Designing a minibinder for a Flavobacterium DUF4468 domain-containing protein

The site on this Flavobacterium DUF4468 domain-containing protein is chemically mixed. Its strands and loops set isoleucine, methionine and phenylalanine among acidic, basic and neutral polar side chains, so a partner has to cover nonpolar surface while accommodating groups that are costly to take out of water. The starting design is a helical minibinder of 76 residues. All structures and binding effects described here are inferred by computation, and none is measured.

Target sequence: MRIVLFCFFFFSLFTFSQEKKVVDLLNKQLMKEIKKFSDEDSLKIIQPFHVDESKKLVLEVEKYNSYSEQWEVIKAEVPLDKISGFIRDINVIFETEYNDVSETITTYNEKRELLTTNTRNTNMFFTQISKENNIKSFRNAVLKAFKRAGFSINSEFWAN

Starting binder sequence: RRRRFDDLNRRAQELLYKFRRKLRKKAKKKRKDGDEDGLLDELMELLREFFDENSDLLNEDFYEEEAEFIEDLVKQ

Here is the predicted structure of the unmutated complex.
Amino acid sequence: MRIVLFCFFFFSLFTFSQEKKVVDLLNKQLMKEIKKFSDEDSLKIIQPFHVDESKKLVLEVEKYNSYSEQWEVIKAEVPLDKISGFIRDINVIFETEYNDVSETITTYNEKRELLTTNTRNTNMFFTQISKENNIKSFRNAVLKAFKRAGFSINSEFWAN
Amino acid sequence: RRRRFDDLNRRAQELLYKFRRKLRKKAKKKRKDGDEDGLLDELMELLREFFDENSDLLNEDFYEEEAEFIEDLVKQ
Repeated sequence: MRIVLFCFFFFSLFTFSQEKKVVDLLNKQLMKEIKKFSDEDSLKIIQPFHVDESKKLVLEVEKYNSYSEQWEVIKAEVPLDKISGFIRDINVIFETEYNDVSETITTYNEKRELLTTNTRNTNMFFTQISKENNIKSFRNAVLKAFKRAGFSINSEFWAN
Repeated sequence: RRRRFDDLNRRAQELLYKFRRKLRKKAKKKRKDGDEDGLLDELMELLREFFDENSDLLNEDFYEEEAEFIEDLVKQ
């Protein structure tokens, strides 16, 4: 057994644990918000926050859009190593420097008939965390876990 | 009438966020340079142009909210 191989193994375990910490923090906050604000919010989680086999952060949700009178299924994917910012302006958002977020929106009418599906690349990953005020401890915990996982990430703006 | 950013089309939400970020940076720079004369009027003109250019995606109900954001931003 080589010391170098042993160190790589423990480094991989530590990095994986910090990625899991990020995911757990995000899911906990989103679920708390859904539960707390369920009276007026149609948001449902289809796939909770997770990291896929390609090391992309993934979230898939469904919500009703009352302006368009349509159901929307929104799937967002972003490589973890492309995330450069973590900010809040109404929604809590992961930013990328380039358009590294893949966003697929599928819409359905009120009879649940498929209307459209469109995929685009954008620089913003919307976490759907938008309703609870004064969650700076959540912000700080996520930033810490990202930095401990070895990612360069900042938070240039955070509305309370 | 309620303000509901969550009800906006995702592209409209992105446009509003990018616009607000641009305004925040502009106000911050003008304060650092000590050049705040006419800042409110300048930002309000930018708001008018922004809504005119994006009327396909933006709802007029949100114009008042963005005007309030600008007034608060200038008072910082």

The first variant is Arg10Glu, in the binder's second helix, and computed binding stays about the same. The starting design has no reliable placement on the target, and reversing this charge does not produce one. There are no dependable contacts to compare, and the start remains the current lead.

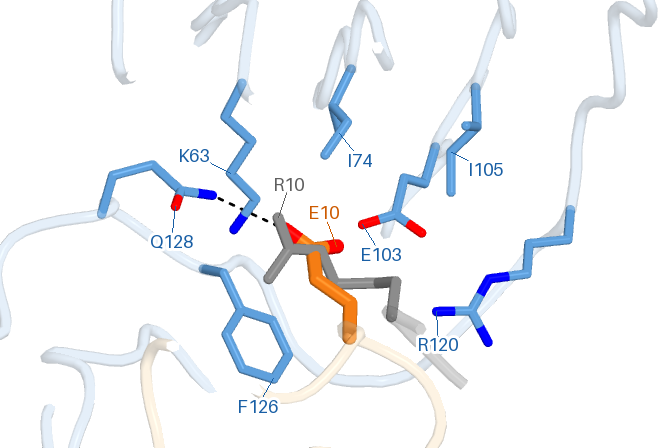
Arg10Glu is shown with target Lys63, Ile74, Glu103, Ile105 and Phe126, with the old side chain gray, the new one orange and target residues blue. In every panel, a dashed line is a polar contact in that particular model; only those that persist from model to model count as bonds in the text.

With Asp61Ile, in the fourth helix, computed binding goes down. The swap trades a carboxylate for a branched hydrocarbon, but neither version settles into a trustworthy pose, so contacts cannot explain the drop. The binder keeps Asp61.

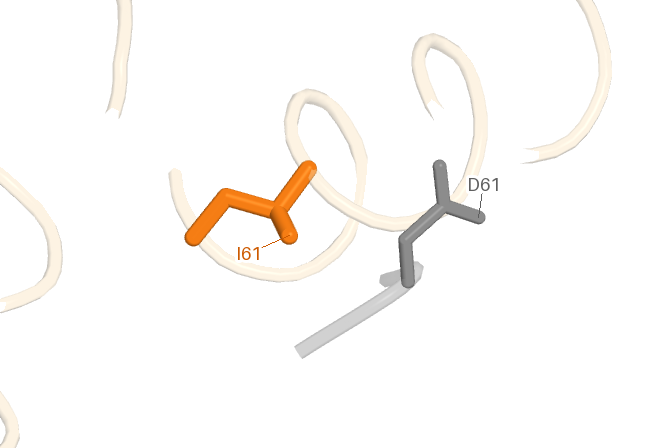
Asp61Ile is shown with the old binder laid onto the new pose and no target residue close enough to draw.

Arg10His raises computed binding, and a well-defined complex appears. Binder His10 rests against target Ile74, Glu103, Ile105 and Phe126, hydrogen bonds to Glu103, and makes a backbone hydrogen bond to target Glu72. A compact ring that can both cover nonpolar surface and donate a hydrogen bond plausibly suits this spot better than the flexible, charged arginine or glutamate. This variant becomes the current lead.

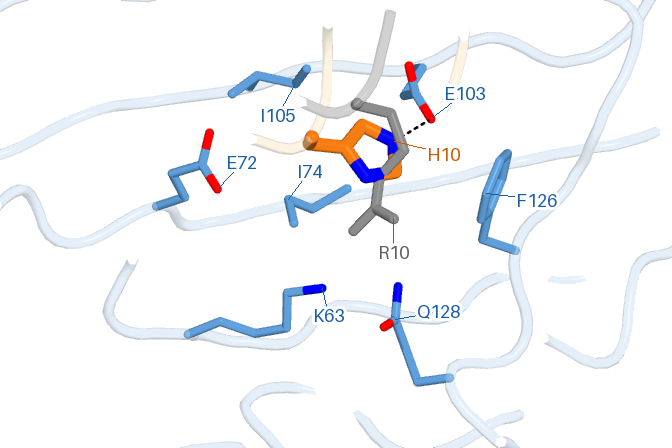
Arg10His is shown among target Glu72, Ile74, Glu103, Ile105 and Phe126.

Glu14Leu, one turn along the same helix, sends computed binding sharply down. Binder Glu14 forms a salt bridge with target Arg120 and lies against Phe126, although it also sits near the like charge of target Glu103. With leucine, the binder no longer has a reliable pose. The salt bridge may be an essential anchor for the interface as it stands, and the swap is discarded.

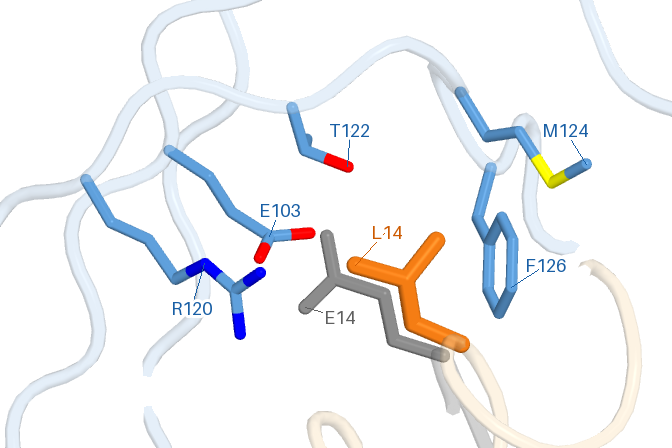
Glu14Leu is shown with target Glu103, Arg120, Thr122, Met124 and Phe126.

For Glu14Asp, computed binding also falls steeply, and the placement again becomes uncertain. Aspartate keeps the charge but is one methylene shorter, so charge alone is not enough here. Glutamate's length probably lets it reach target Arg120 while touching Phe126. Glu14 stays.

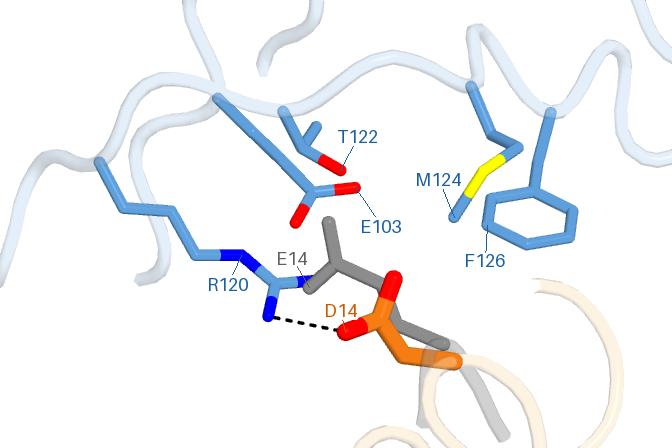
Glu14Asp is shown with target Glu103, Arg120, Thr122, Met124 and Phe126.

Next comes Arg11Asp, also in the second helix, and computed binding goes up. Binder Arg11 holds a positive charge close to target Arg120, whereas Asp11 forms a salt bridge with it. Turning a repulsion into an attraction is the likely source of the gain, and Asp11 joins the current lead.

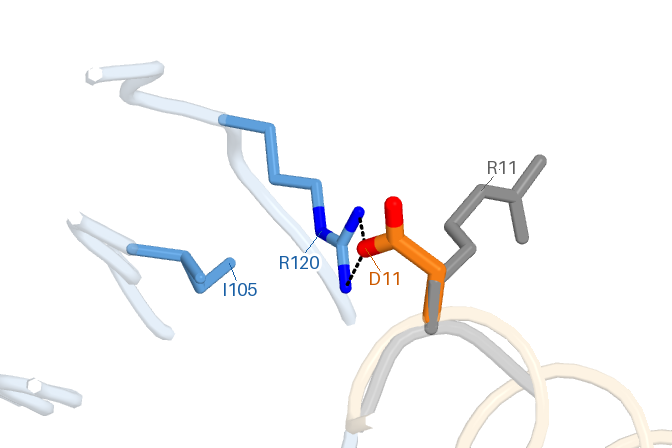
Arg11Asp is shown beside target Ile105 and Arg120.

Farther along that helix, Arg21Met lowers computed binding. Binder Arg21 pairs with target Glu95 and leans on Met124, while methionine gives up both for contact with target Ile87. In this pose the new nonpolar contact apparently does not repay the loss, so the current lead is unchanged.

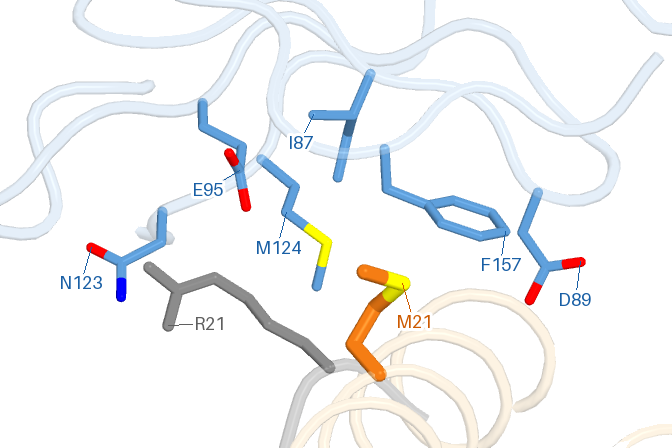
Arg21Met is shown with target Ile87, Glu95, Met124 and Phe157.

Lys18Gln, in the same helix, moves computed binding up. Binder Lys18 hydrogen bonds to target Thr122. Glutamine keeps that partner, adds a hydrogen bond to target Asn123 and lies against Met124. Its neutral amide can both donate and accept hydrogen bonds, which may suit this uncharged patch better than an ammonium group does. Elsewhere, binder Tyr17 loses a hydrogen bond to the backbone of target Asp89. Gln18 is carried forward.

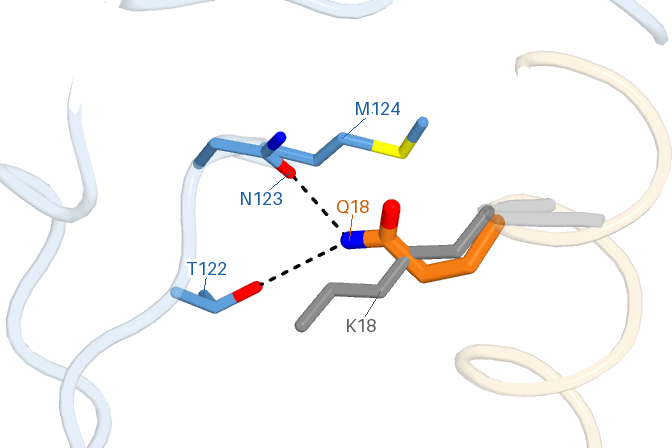
Lys18Gln is shown with target Thr122, Asn123 and Met124.

The combined variant Arg2Asn/Tyr17Ala/Arg21Met takes computed binding up, and the pose shifts. In the loop at the binder's N terminus, Arg2 hydrogen bonds to the backbone of target Ser130 but sits near the positive target Arg88; Asn2 touches target Ile90 instead. Binder Tyr17 spreads over target Asp89, Ile90, Asn91, Ile93, Met124 and Phe126 and hydrogen bonds to the Asn91 backbone, whereas the small Ala17 touches only Met124. Binder Met21 gives up arginine's salt bridge to target Glu95 and now nestles among Ile87, Met124 and Phe157.

The neighbors rearrange too. Binder Lys25 pairs with target Glu95 as binder Arg24 lets go of it, Lys25 also meets target Phe157, and binder Lys28 reaches target Glu156. Removing the bulky tyrosine may let the helix settle where methionine fits more fully, which would reconcile this result with the drop for Arg21Met alone. No single swap can be credited, however, and all three enter the current lead.

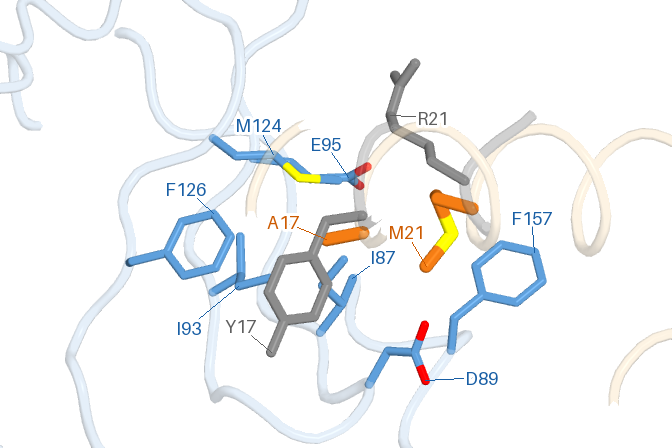
Tyr17Ala and Arg21Met are shown with target Ile87, Asp89, Ile93, Glu95, Met124, Phe126 and Phe157.

With Arg24Leu, in the second helix, computed binding declines. In the shifted pose, binder Arg24 forms a salt bridge with target Asp89 and lies along Phe157, and leucine preserves only the Phe157 contact. Binder Gln13 gains a hydrogen bond to target Lys63, but binder Gln18 and Lys28 lose their hydrogen bond to target Asn123 and packing against Glu156, respectively. Arginine seems useful because it offers both a hydrocarbon stem and a charged tip, and it is retained.

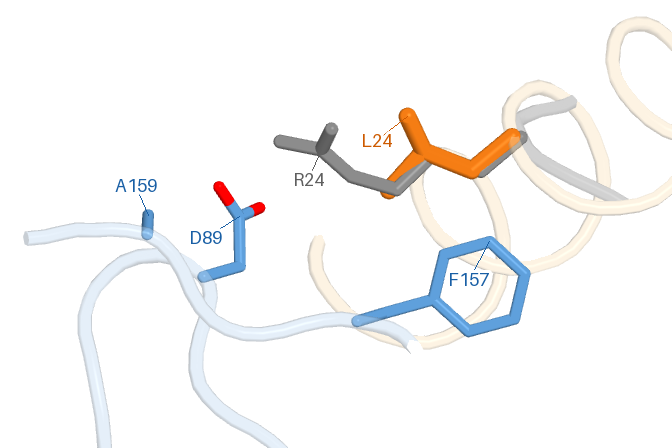
Arg24Leu is shown with target Asp89, Phe157 and Ala159.

Asp7Ala/Asn9Asp/Ala12Gly leaves computed binding essentially level. In the binder's first helix, Ala7 keeps the backbone hydrogen bond that Asp7 makes to target Asn65 and adds contact with Tyr67. In the following loop, binder Asn9 only grazes target Asn65 and Glu72, while Asp9 brings a like charge near Glu72. Position 12 in the second helix has no persistent target contact either way, and binder Gln13 gains a hydrogen bond to target Lys63. These effects may be small or may cancel, and the swaps are not kept.

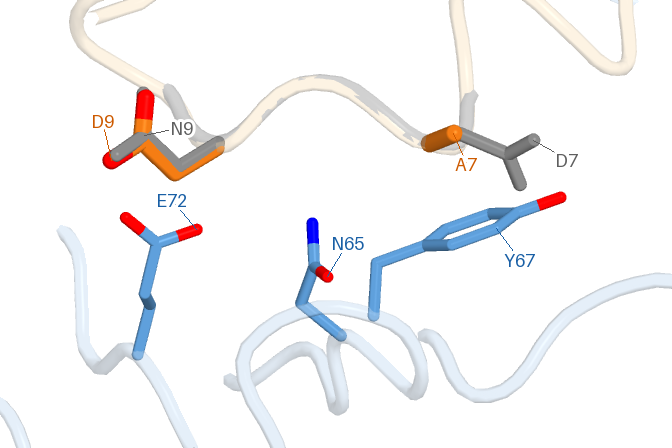
Asp7Ala and Asn9Asp are shown with target Asn65, Tyr67 and Glu72.

Phe5Tyr, in the first helix, makes no clear difference to computed binding. Either ring rests on target Ile90, and the added hydroxyl finds no evident partner. The hydrogen bond between binder Gln13 and target Lys63 appears again without a net benefit. The current lead keeps Phe5.

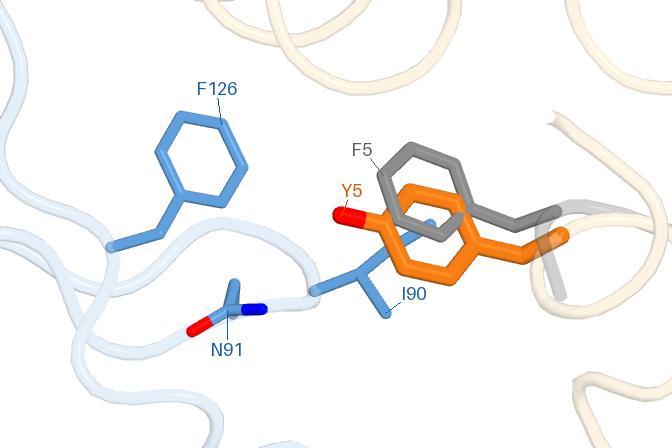
Phe5Tyr is shown with target Ile90, Asn91 and Phe126.

For Asp7Ala/Glu14Leu/Asp33Ala, computed binding holds roughly steady. Binder Ala7 loses the backbone hydrogen bond and only brushes target Asn65 and Tyr67, while position 33, far along the second helix, has no lasting target contact before or after. Leu14 gives up glutamate's salt bridge to target Arg120 and hydrogen bond to Thr122, but it removes the like charge near Glu103 and covers Thr122, Met124 and Phe126. Binder Arg3 also gains a salt bridge with target Glu40, and binder Gln13 meets target Phe126.

The contrast with the earlier steep fall for Glu14Leu suggests that the remodeled interface depends less on that glutamate, though the accompanying swaps could also contribute. The current lead stands.

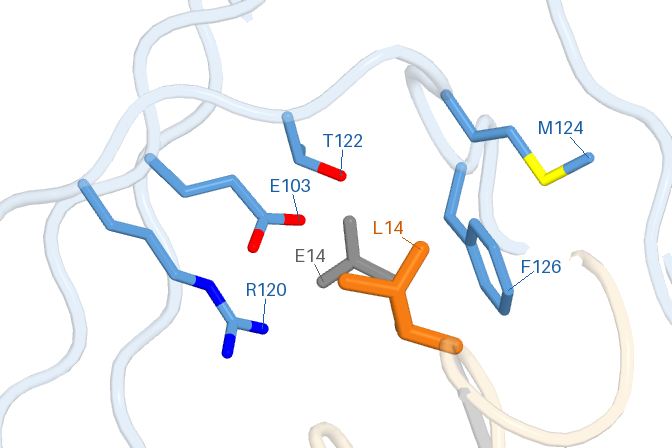
The Glu14Leu swap of this variant is shown with target Glu103, Arg120, Thr122, Met124 and Phe126.

His10Arg restores the starting residue, and computed binding drops sharply. The binder loses its defined pose, and with it histidine's hydrogen bonds to target Glu72 and Glu103 and its fit against Ile74, Ile105 and Phe126. The swaps adopted since Arg10His evidently cannot make up for this change. His10 stays.

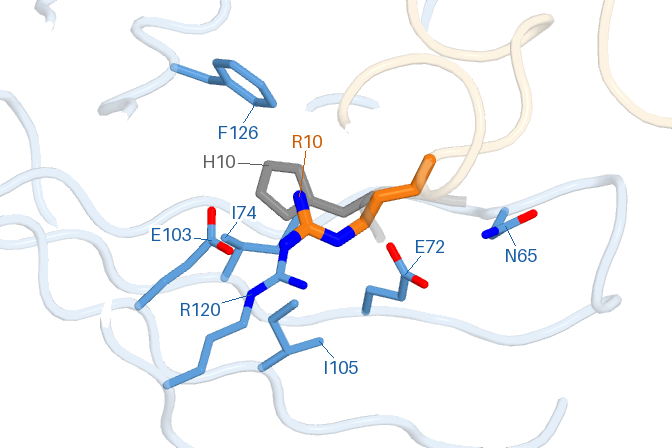
His10Arg is shown among target Glu72, Ile74, Glu103, Ile105, Arg120 and Phe126.

Asp7Ala/Glu14Leu/Leu47Ala gives about the same computed binding as the current lead. Here binder Ala7 retains the backbone hydrogen bond to target Asn65, and position 47 in the third helix has no regular target contact with either residue. Leu14 again exchanges glutamate's polar interactions for packing across target Thr122, Met124 and Phe126. Binder Gln13 and Leu16 gain contact with target Ile90, and Gln13 with Phe126 as well. The added packing may offset the lost salt bridge, but the variant is not adopted.

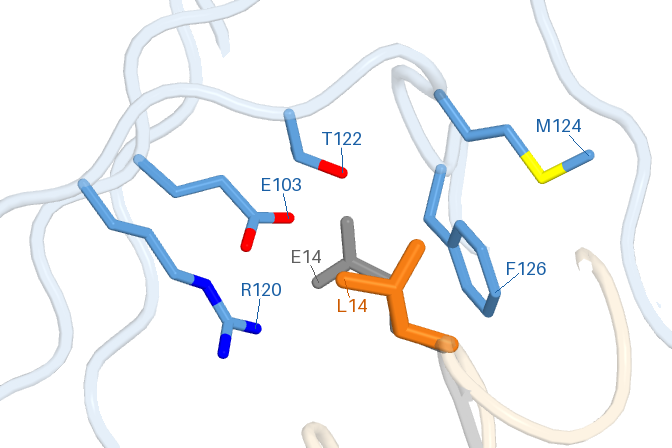
Glu14Leu is shown in this combination with target Glu103, Arg120, Thr122, Met124 and Phe126.

Asn9Asp on its own leaves computed binding about where it is. The binder's loop asparagine only skims target Asn65 and Glu72, and aspartate puts a negative charge near Glu72 at no clear cost, perhaps because water screens this loose contact. Asn9 is retained.

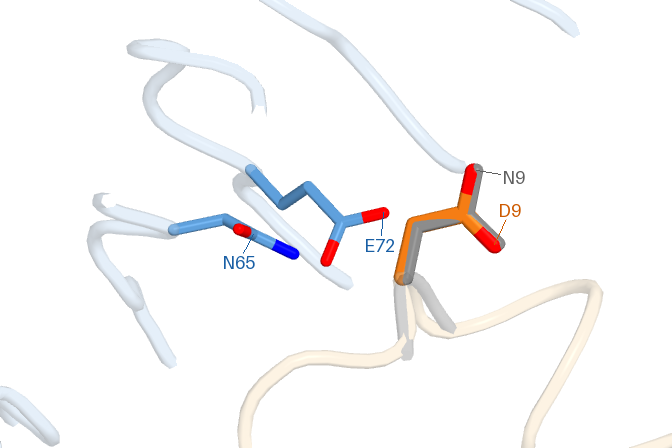
Asn9Asp is shown beside target Asn65 and Glu72.

The best design overall is Arg2Asn/Arg10His/Arg11Asp/Tyr17Ala/Lys18Gln/Arg21Met. Its computed binding is far above that of the start, and its interface is predicted with confidence.

Final binder sequence: RNRRFDDLNHDAQELLAQFRMKLRKKAKKKRKDGDEDGLLDELMELLREFFDENSDLLNEDFYEEEAEFIEDLVKQ

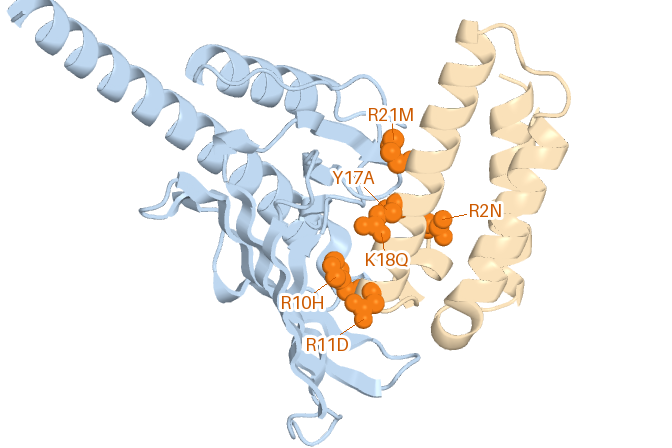
The whole final complex is shown with the target pale blue, the binder pale orange and the side chains that differ from the start as orange spheres.

Against this target, the predictions favor a binder whose second helix carries most of the interface. The clearest preference is histidine at binder position 10, fitted against target Ile74, Ile105 and Phe126 and hydrogen bonded to Glu103. Target Arg120 is well met by acids, with aspartate at binder position 11 and glutamate at 14, and target Thr122 and Asn123 by glutamine at 18. Alanine at 17, methionine at 21 and asparagine at 2 are favored as a set, with the methionine lying among target Ile87, Met124 and Phe157. Beyond them, the long basic side chains of binder Arg24, Lys25 and Lys28 pair with target Asp89, Glu95 and Glu156 while touching Phe157. Near the N terminus, an aromatic ring at binder position 5 covers target Ile90, binder Asp6 pairs with target Lys131, and positions 7 and 8 make backbone hydrogen bonds to target Asn65.

The predictions argue against arginine or glutamate at binder position 10, arginine at 11, and shortening Glu14 to aspartate. They also discourage simply trading a salt bridge for a nonpolar side chain. As a lone swap at 14, 21 or 24, that trade lowers computed binding, and it is tolerated at 14 or accepted at 21 only in later combinations where other contacts form as well.